# A nanobody against a plasmid maintenance killer protein

We start with a nanobody that lays all three CDRs against a mostly helical face of the toxin-plasmid maintenance system killer protein from Gammaproteobacteria.

Target: MIHSFKDRRLEKFFRNGKSTAGIPAELINAISCRLETLNNVKNERELLSGSLRYERLRMTANRYSSIRVNSKYRLFFEWNDGVHNVHLSAHDYKSLIH

Starting nanobody: QWQLVESGGGLVQAGGSLRLSCTASGFIFKPLLMGWYRQTAGNEREWVALINSRGVALYADSVKGRFTISRDNAKNTVYLQMNSLKPEDTAVYYCTANVRPRGSGLAKEYWGQGTPVTVSS

A model of the two together, with the target as the first chain:
């Protein structure tokens, strides 16, 4: 279950669909589907199936995780008995954590 | 074996209305998302409307206020009510469903064969 969002535009998109601001039009289906998946998983193991390209970000001491949307975008979040602080980003965070 | 069966397409005058429907059958799991895309000759398919199992609906800007998507989860059926139709709404309309197998991380995307809609001026 998704407990919180870091990105308020993404939250409005997920919770009620009233705004698509900040969501690339070509990715509406892909992002909707991935958010529904994150909201429906019962445990972190379900994310490790490989198809989502799930990563724990070792540079954050595994505090943060991500799943792939496409070659440019990923959804980032924290896992703590559910999904927290979800946001969409096109940035590679590897160089930012050190 | 799964099917997505579309119906309700046809010829209509500008300003008129049509209701498309699509029934998903043969899926073990209920779809996470259902919805509609459309394609005009020589162009890529474009997103029209999506609805999830929670009833949250999303619309492309070009159809907001004219089209309404709804879903009957008991029948695994999605509907697209298209009002105030314009000649530029002429396209082949494709039903889509995203279905996640139990325990899987990623839903698979399924497509219908398409139903033609022609809006005459």
């Amino acid at each position: 279950m998704i407990h919180s969002f870091k990105d308020r535009r993404l939250e409005k998109f997920f919770r009620n669909g009233k705004s698509t601001a900040g969501i690339p039009a070509e990715l509406i289906n892909a992002i909707s589907c991935r958010l529904e998946t994150l909201n429906n998983v019962k445990n972190e193991r379900e994310l490790l199936s490989g198809s989502l390209r799930y990563e724990r970000l070792r540079m954050t001491a595994n505090r943060y995780s991500s799943i792939r949307v496409n070659s440019k975008y990923r959804l980032f979040f924290e896992w703590n008995d559910g999904v927290h602080n979800v946001h969409l980003s096109a940035h590679d965070y590897k160089s930012l954590i050190h | 074996q799964w099917q997505l069966v579309e119906s309700g397409g046809g010829l209509v005058q500008a300003g008129g209305s049509l209701r498309l429907s699509c029934t998903a059958s043969g899926f073990i799991f209920k779809p996470l998302l259902m919805g509609w895309y459309r394609q005009t000759a020589g162009n890529e398919r474009e997103w029209v409307a999506l609805i999830n199992s929670r009833g949250v609906a999303l619309y492309a800007d070009s159809v907001k206020g004219r089209f309404t998507i709804s879903r009957d989860n008991a029948k695994n059926t999605v509907y697209l009510q298209m009002n105030s139709l314009k000649p530029e709404d002429t396209a082949v309309y494709y039903c889509t469903a995203n279905v996640r197998p139990r325990g899987s991380g990623l839903a698979k995307e399924y497509w219908g064969q398409g139903t033609p809609v022609t809006v005459s001026s």

Numbering is sequential along each chain. In CDR2, N52 and R54 make polar contacts with target E36, while V56 and L58 cover the stretch around target N16. Binder L33, W47, L50 and N98 line the target helix from I28 to C33, and CDR3's L106 reaches target S51 and L52. All structures here are predictions, and every binding verdict is computed from their interfaces, not measured.

## P101->V/L106->A/E109->Q

These mutations bring a large predicted gain and carry forward as the current lead. The smaller A106 keeps target L52 and releases S51. Binder G105 gains a backbone hydrogen bond with target E46, and V56 picks up target R15. V101 and Q109 make little or no contact, so CDR3 may simply settle better, but we cannot credit any single mutation.

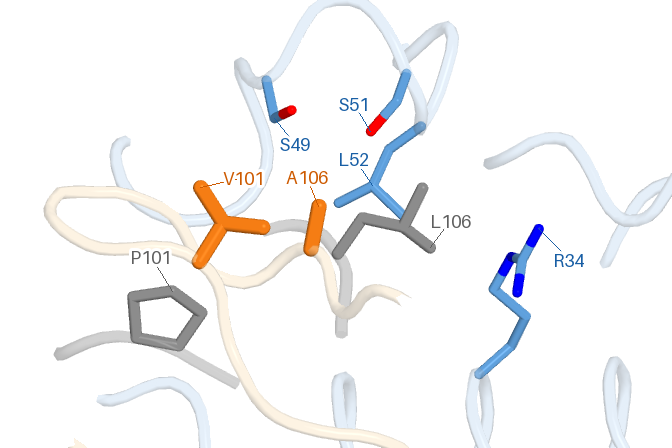
L106->A/P101->V near target R34, S49, S51 and L52, with old side chains gray, new ones orange and target residues blue. Only one of the repeated predictions is pictured each time, with dashes for its possible hydrogen bonds; only those that persist from model to model count as bonds in the text.

## N52->K/A57->Q

This pair is predicted to be harmless, and the lead stays. K52 trades a hydrogen bond to target E36 for a salt bridge and also bonds to target F14's backbone. Q57 remains peripheral. The added charge pairing brings no evident net benefit.

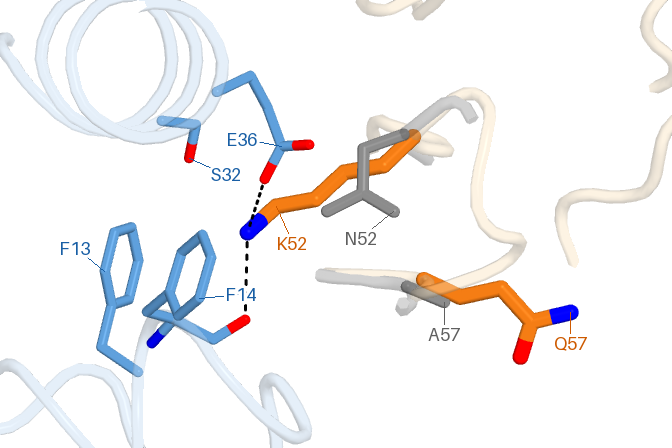
N52->K/A57->Q beside target F13, F14, S32 and E36.

## V56->Y/A57->Y/A106->L

Here we get a large predicted loss. No reliable pose emerges, so the new contacts are unknown. In the lead, V56 rests against target R15 and N16, and two adjacent tyrosines may be too bulky there.

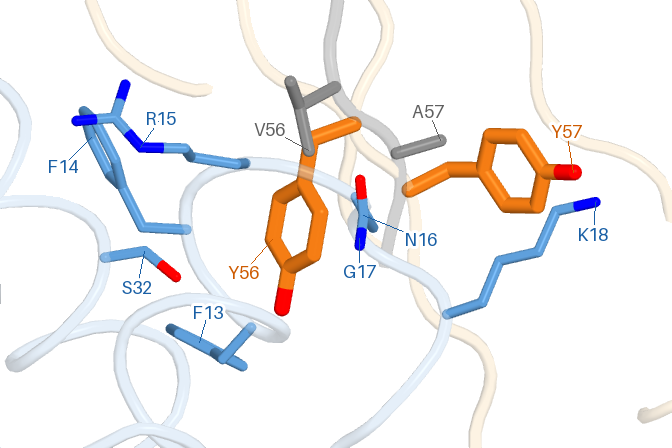
V56->Y/A57->Y with target F13 through K18.

## L33->Y/S53->N/R54->K

This design also underperforms badly in silico, and its placement is uncertain. In the lead, L33 fits against target N29, S32 and C33, while R54 links target F14 and E36. Tyrosine may crowd the helix, and lysine may not reproduce arginine's spread of hydrogen bonds.

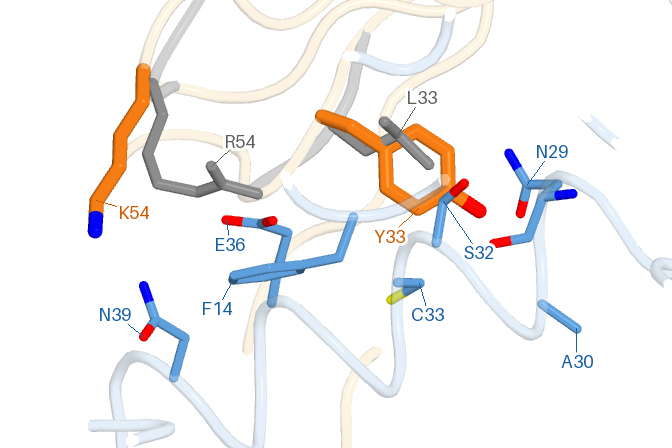
L33->Y/R54->K laid onto the lead's pose, near target F14, S32, C33 and E36.

## S104->N/A107->V

Two modest enlargements are predicted to be very harmful. N104 stays marginal and V107 gains packing on target C33, but binder G105 loses its backbone bond to target T37, and A106 leaves target L52. Perhaps the extra bulk lifts the loop.

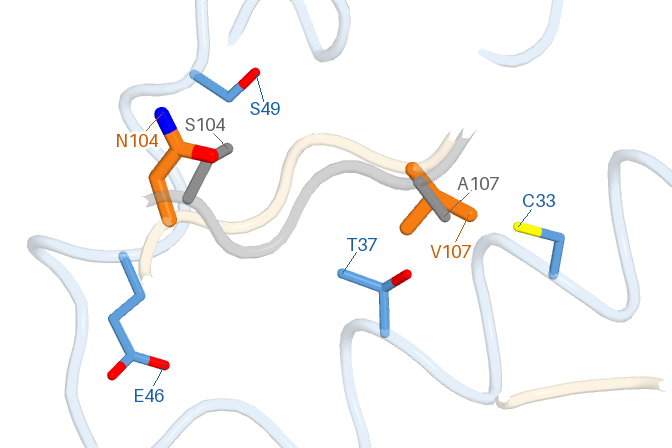
S104->N/A107->V among target C33, T37, E46 and S49.

## L32->Q/L33->D/G105->A

The predicted loss is large, and the pose changes. Binder positions 32 and 33 leave the helix bearing target C33 and E36 for the neighborhood of G50, while binder 105 loses its backbone bonds. Burying aspartate where leucine packed would be costly, which could explain the move.

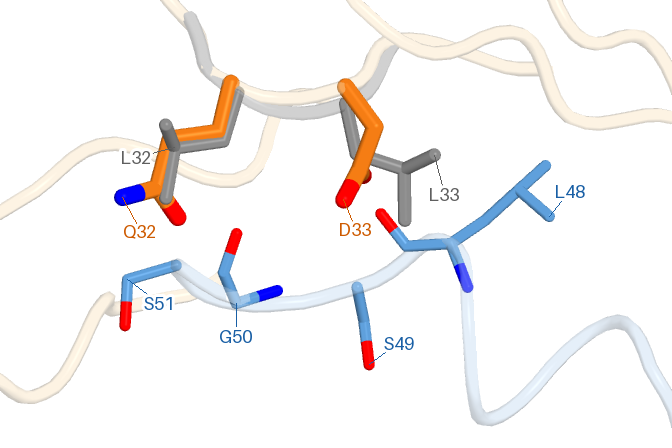
L33->D/L32->Q by target L48 through S51, with the old binder laid onto the new pose.

## R54->I/V56->D/R100->N

In silico, this combination underperforms by a wide margin. Removing both arginines removes the lead's salt bridges to target E36 and E46. The nanobody docks differently, pairing D56 with target R34. A more negative binder plausibly suits the original acidic site poorly.

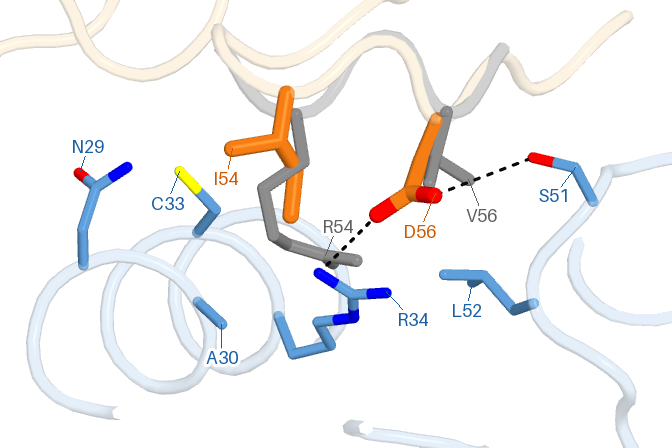
R54->I/V56->D by target A30, C33, R34 and L52, with the old binder laid onto the new pose.

## V56->L/S104->D

Again the predicted loss is steep. L56 keeps valine's partners, which points us toward CDR3. There, D104 bonds to target S51's backbone, and G105 abandons target T37 and E46 for S49. The new hydrogen bonds seem to draw the loop out of a better position.

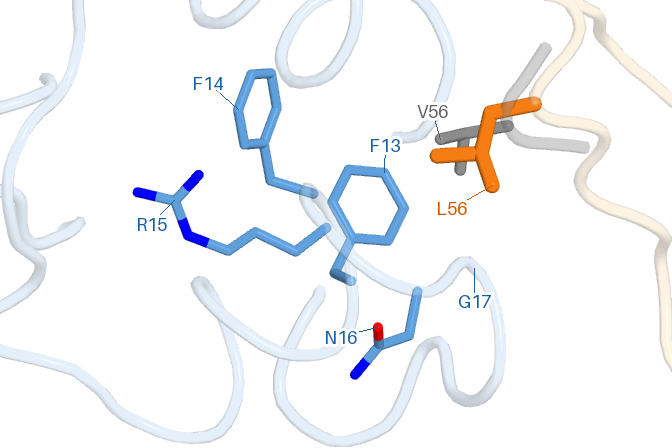
V56->L against target F13 through G17.

## R54->M/N98->Q

These mutations are predicted to be strongly harmful. Q98 keeps asparagine's contacts. M54 still lies against target F14 but offers neither the hydrogen bond nor the salt bridge, and binder N52 also loses its bond to target E36. Packing thins at binder L33 and L50 too, though the broken polar network is a likely culprit.

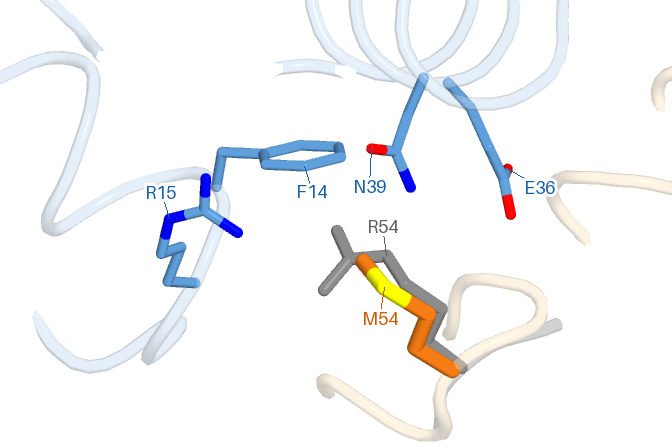
R54->M near target F14, R15, E36 and N39.

## F29->D/A106->L

The prediction hardly moves, so we keep the lead. Binder position 29 has no lasting contact either way. Restoring L106 recovers target S51, while G105 loses its bond to target E46, possibly an even trade. This suggests that alanine at 106 does not alone explain our first gain.

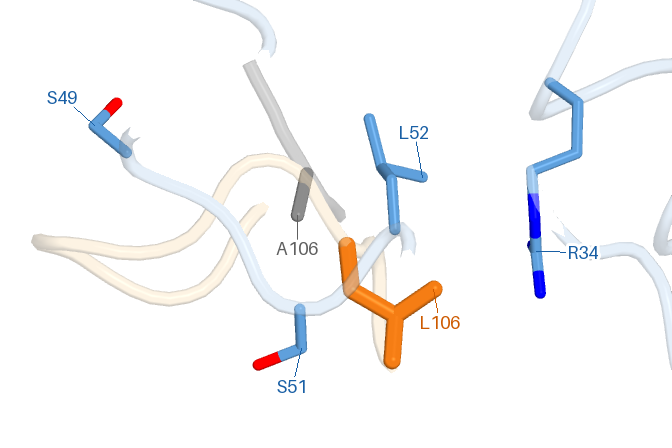
A106->L beside target R34, S49, S51 and L52.

## L58->I/G105->A/A106->I

This set is predicted to be harmless but is not kept. I58 holds the same target F13 and G17. A105 exchanges backbone bonds for packing on target L52, and I106 spreads across target R34, S51 and L52. Added packing may offset the lost bonds.

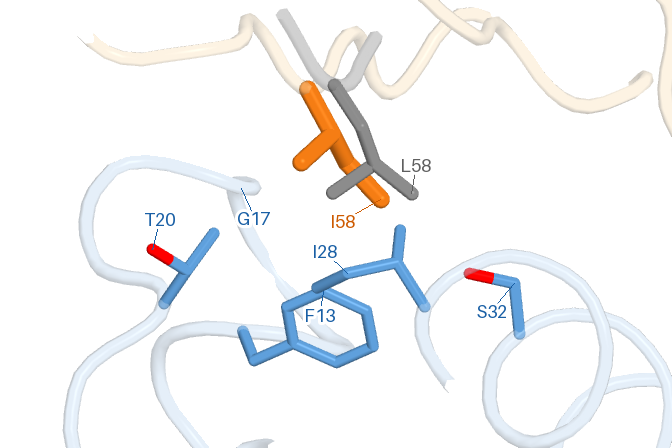
L58->I among target F13, G17, T20, I28 and S32.

## N98->G/G105->A

We see a plain predicted loss. Without a side chain, binder 98 loses its hydrogen bond to target N29 and only grazes C33. A105 retains the bond to target T37 but not E46. Either loss could matter, and a new bond from binder K64 to target K18 evidently fails to compensate.

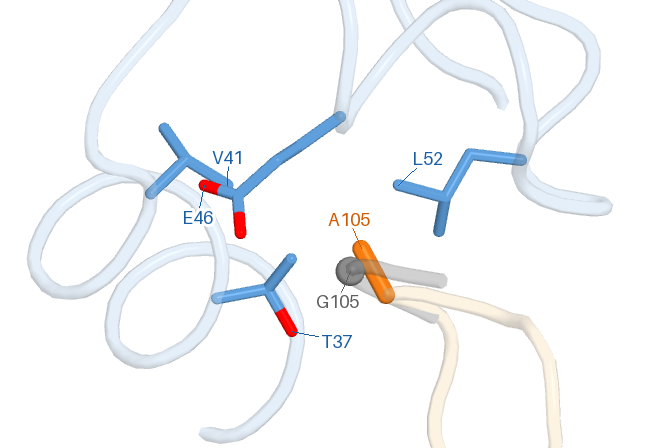
G105->A near target T37, V41, E46 and L52.

## L33->Y/N98->F/Q109->A

This design underperforms severely in silico and cannot be placed with confidence. In the lead, L33 and N98 both meet target N29 and C33. Two aromatic rings may overfill that shared space, and phenylalanine cannot supply asparagine's hydrogen bond.

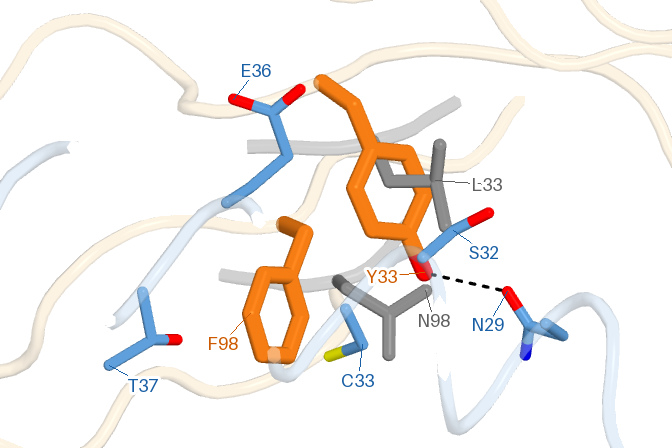
L33->Y/N98->F with target N29, S32, C33, E36 and T37.

## R54->H/L58->I/R100->F

The result is a large predicted loss. H54 disengages, F100 swaps the salt bridge with target E46 for packing on T37, and binder G105 and A106 lose their holds. I58 keeps its contacts and was tolerated earlier, so suspicion falls on the missing arginines.

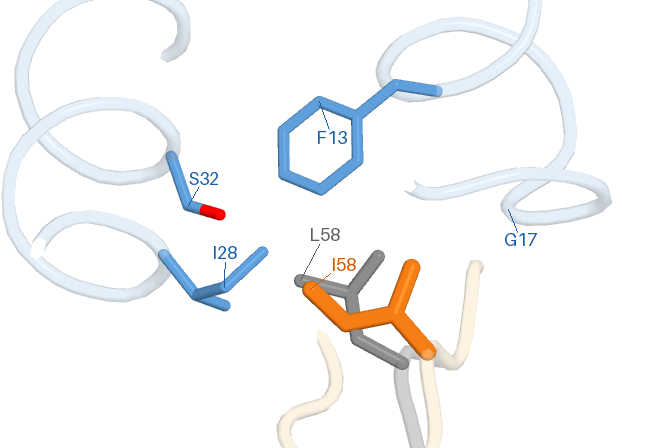
L58->I beside target F13, G17, I28 and S32.

## N98->D/Q109->N

This pair is predicted to be very harmful. The pose shifts, and neither new residue holds the target. Aspartate has asparagine's shape but is charged and cannot donate a side-chain hydrogen bond, which may spoil the pairing with target N29.

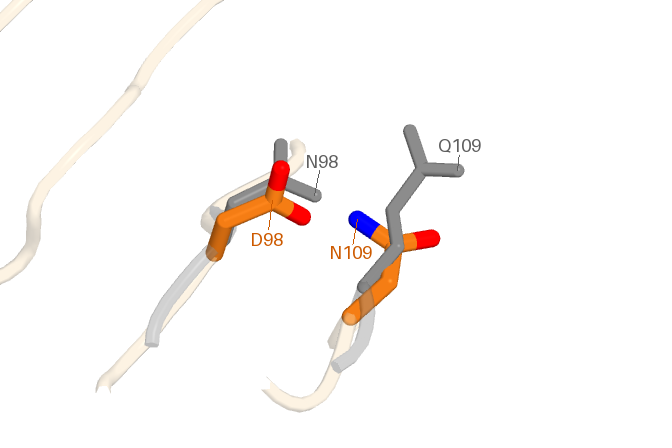
N98->D/Q109->N with the old binder laid onto the new pose and no target residue close enough to draw.

## N52->S/S104->G

In silico this is a tie, and the lead stands. S52 still touches target E36 without the hydrogen bond, so that bond looks dispensable. G104 stays marginal, while G105 loses both backbone bonds. The contacts don't explain why that is tolerated here.

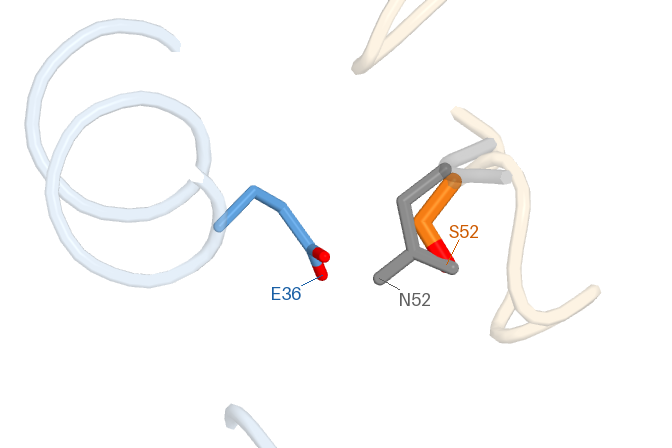
N52->S beside target E36.

## K30->P/G105->A

This design outperforms the current lead in silico and replaces it. A105 keeps the backbone bond to target T37 and now packs against E46 instead of hydrogen bonding to it. P30, like the lysine, makes no lasting contact. Both mutations could stiffen their loops, but earlier designs containing A105 show no gain, and neither mutation is tested alone.

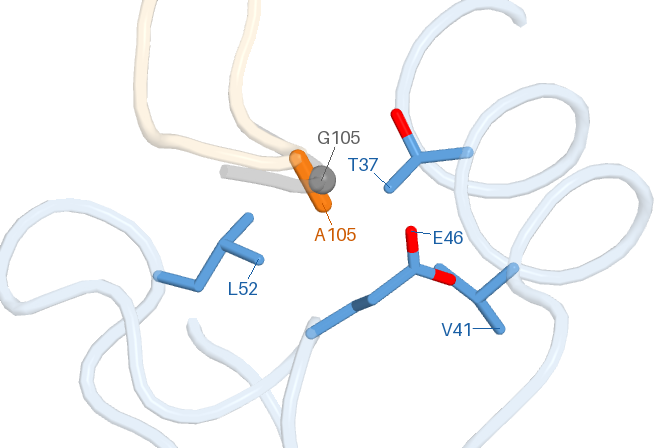
G105->A among target T37, V41, E46 and L52.

## L32->Y/Q109->Y

Against the new lead, the predicted loss is large, with no dependable pose. Binder L32 only brushes the target helix around E36, as Q109 does target N29. Such light contact may not mean there is room for a ring.

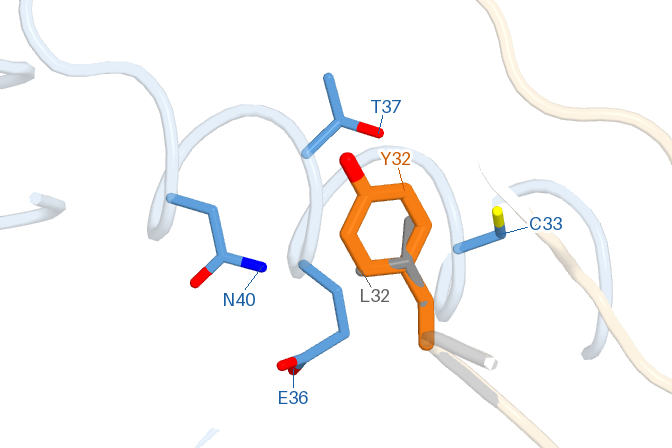
L32->Y laid onto the lead's pose, near target C33, E36, T37 and N40.

## What this target wants

The best design overall carries K30->P/P101->V/G105->A/L106->A/E109->Q. It shows a large predicted gain over the start, with a confidently modelled interface.

Final nanobody: QWQLVESGGGLVQAGGSLRLSCTASGFIFPPLLMGWYRQTAGNEREWVALINSRGVALYADSVKGRFTISRDNAKNTVYLQMNSLKPEDTAVYYCTANVRVRGSAAAKQYWGQGTPVTVSS

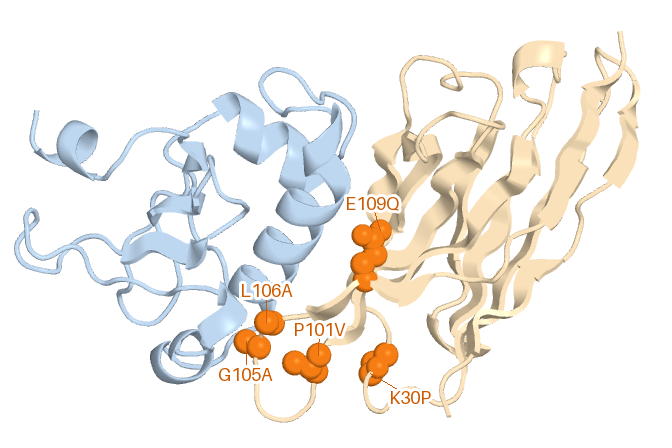
The whole final complex, target pale blue and binder pale orange, with side chains that differ from the start as orange spheres.

Because mutations always come in groups here, our lessons are inferences. The predictions favor arginines at binder 54 and 100, facing target E36 and E46, and asparagine at 98, bonding to target N29. Around these, they favor keeping the hydrophobic surface: binder L33, W47 and L50 along target I28 to C33, valine at 56, and leucine or isoleucine at 58.

In CDR3, they favor small residues at 104, 105 and 107, with the loop lying close to target T37 and E46. Binder 106 accepts alanine, leucine or isoleucine against target L52, and binder 52 accepts several polar side chains.

They disfavor designs that remove the arginines, put aspartate at binder 33, 56, 98 or 104, or add aromatic rings at 32, 33, 56, 57, 98 or 109.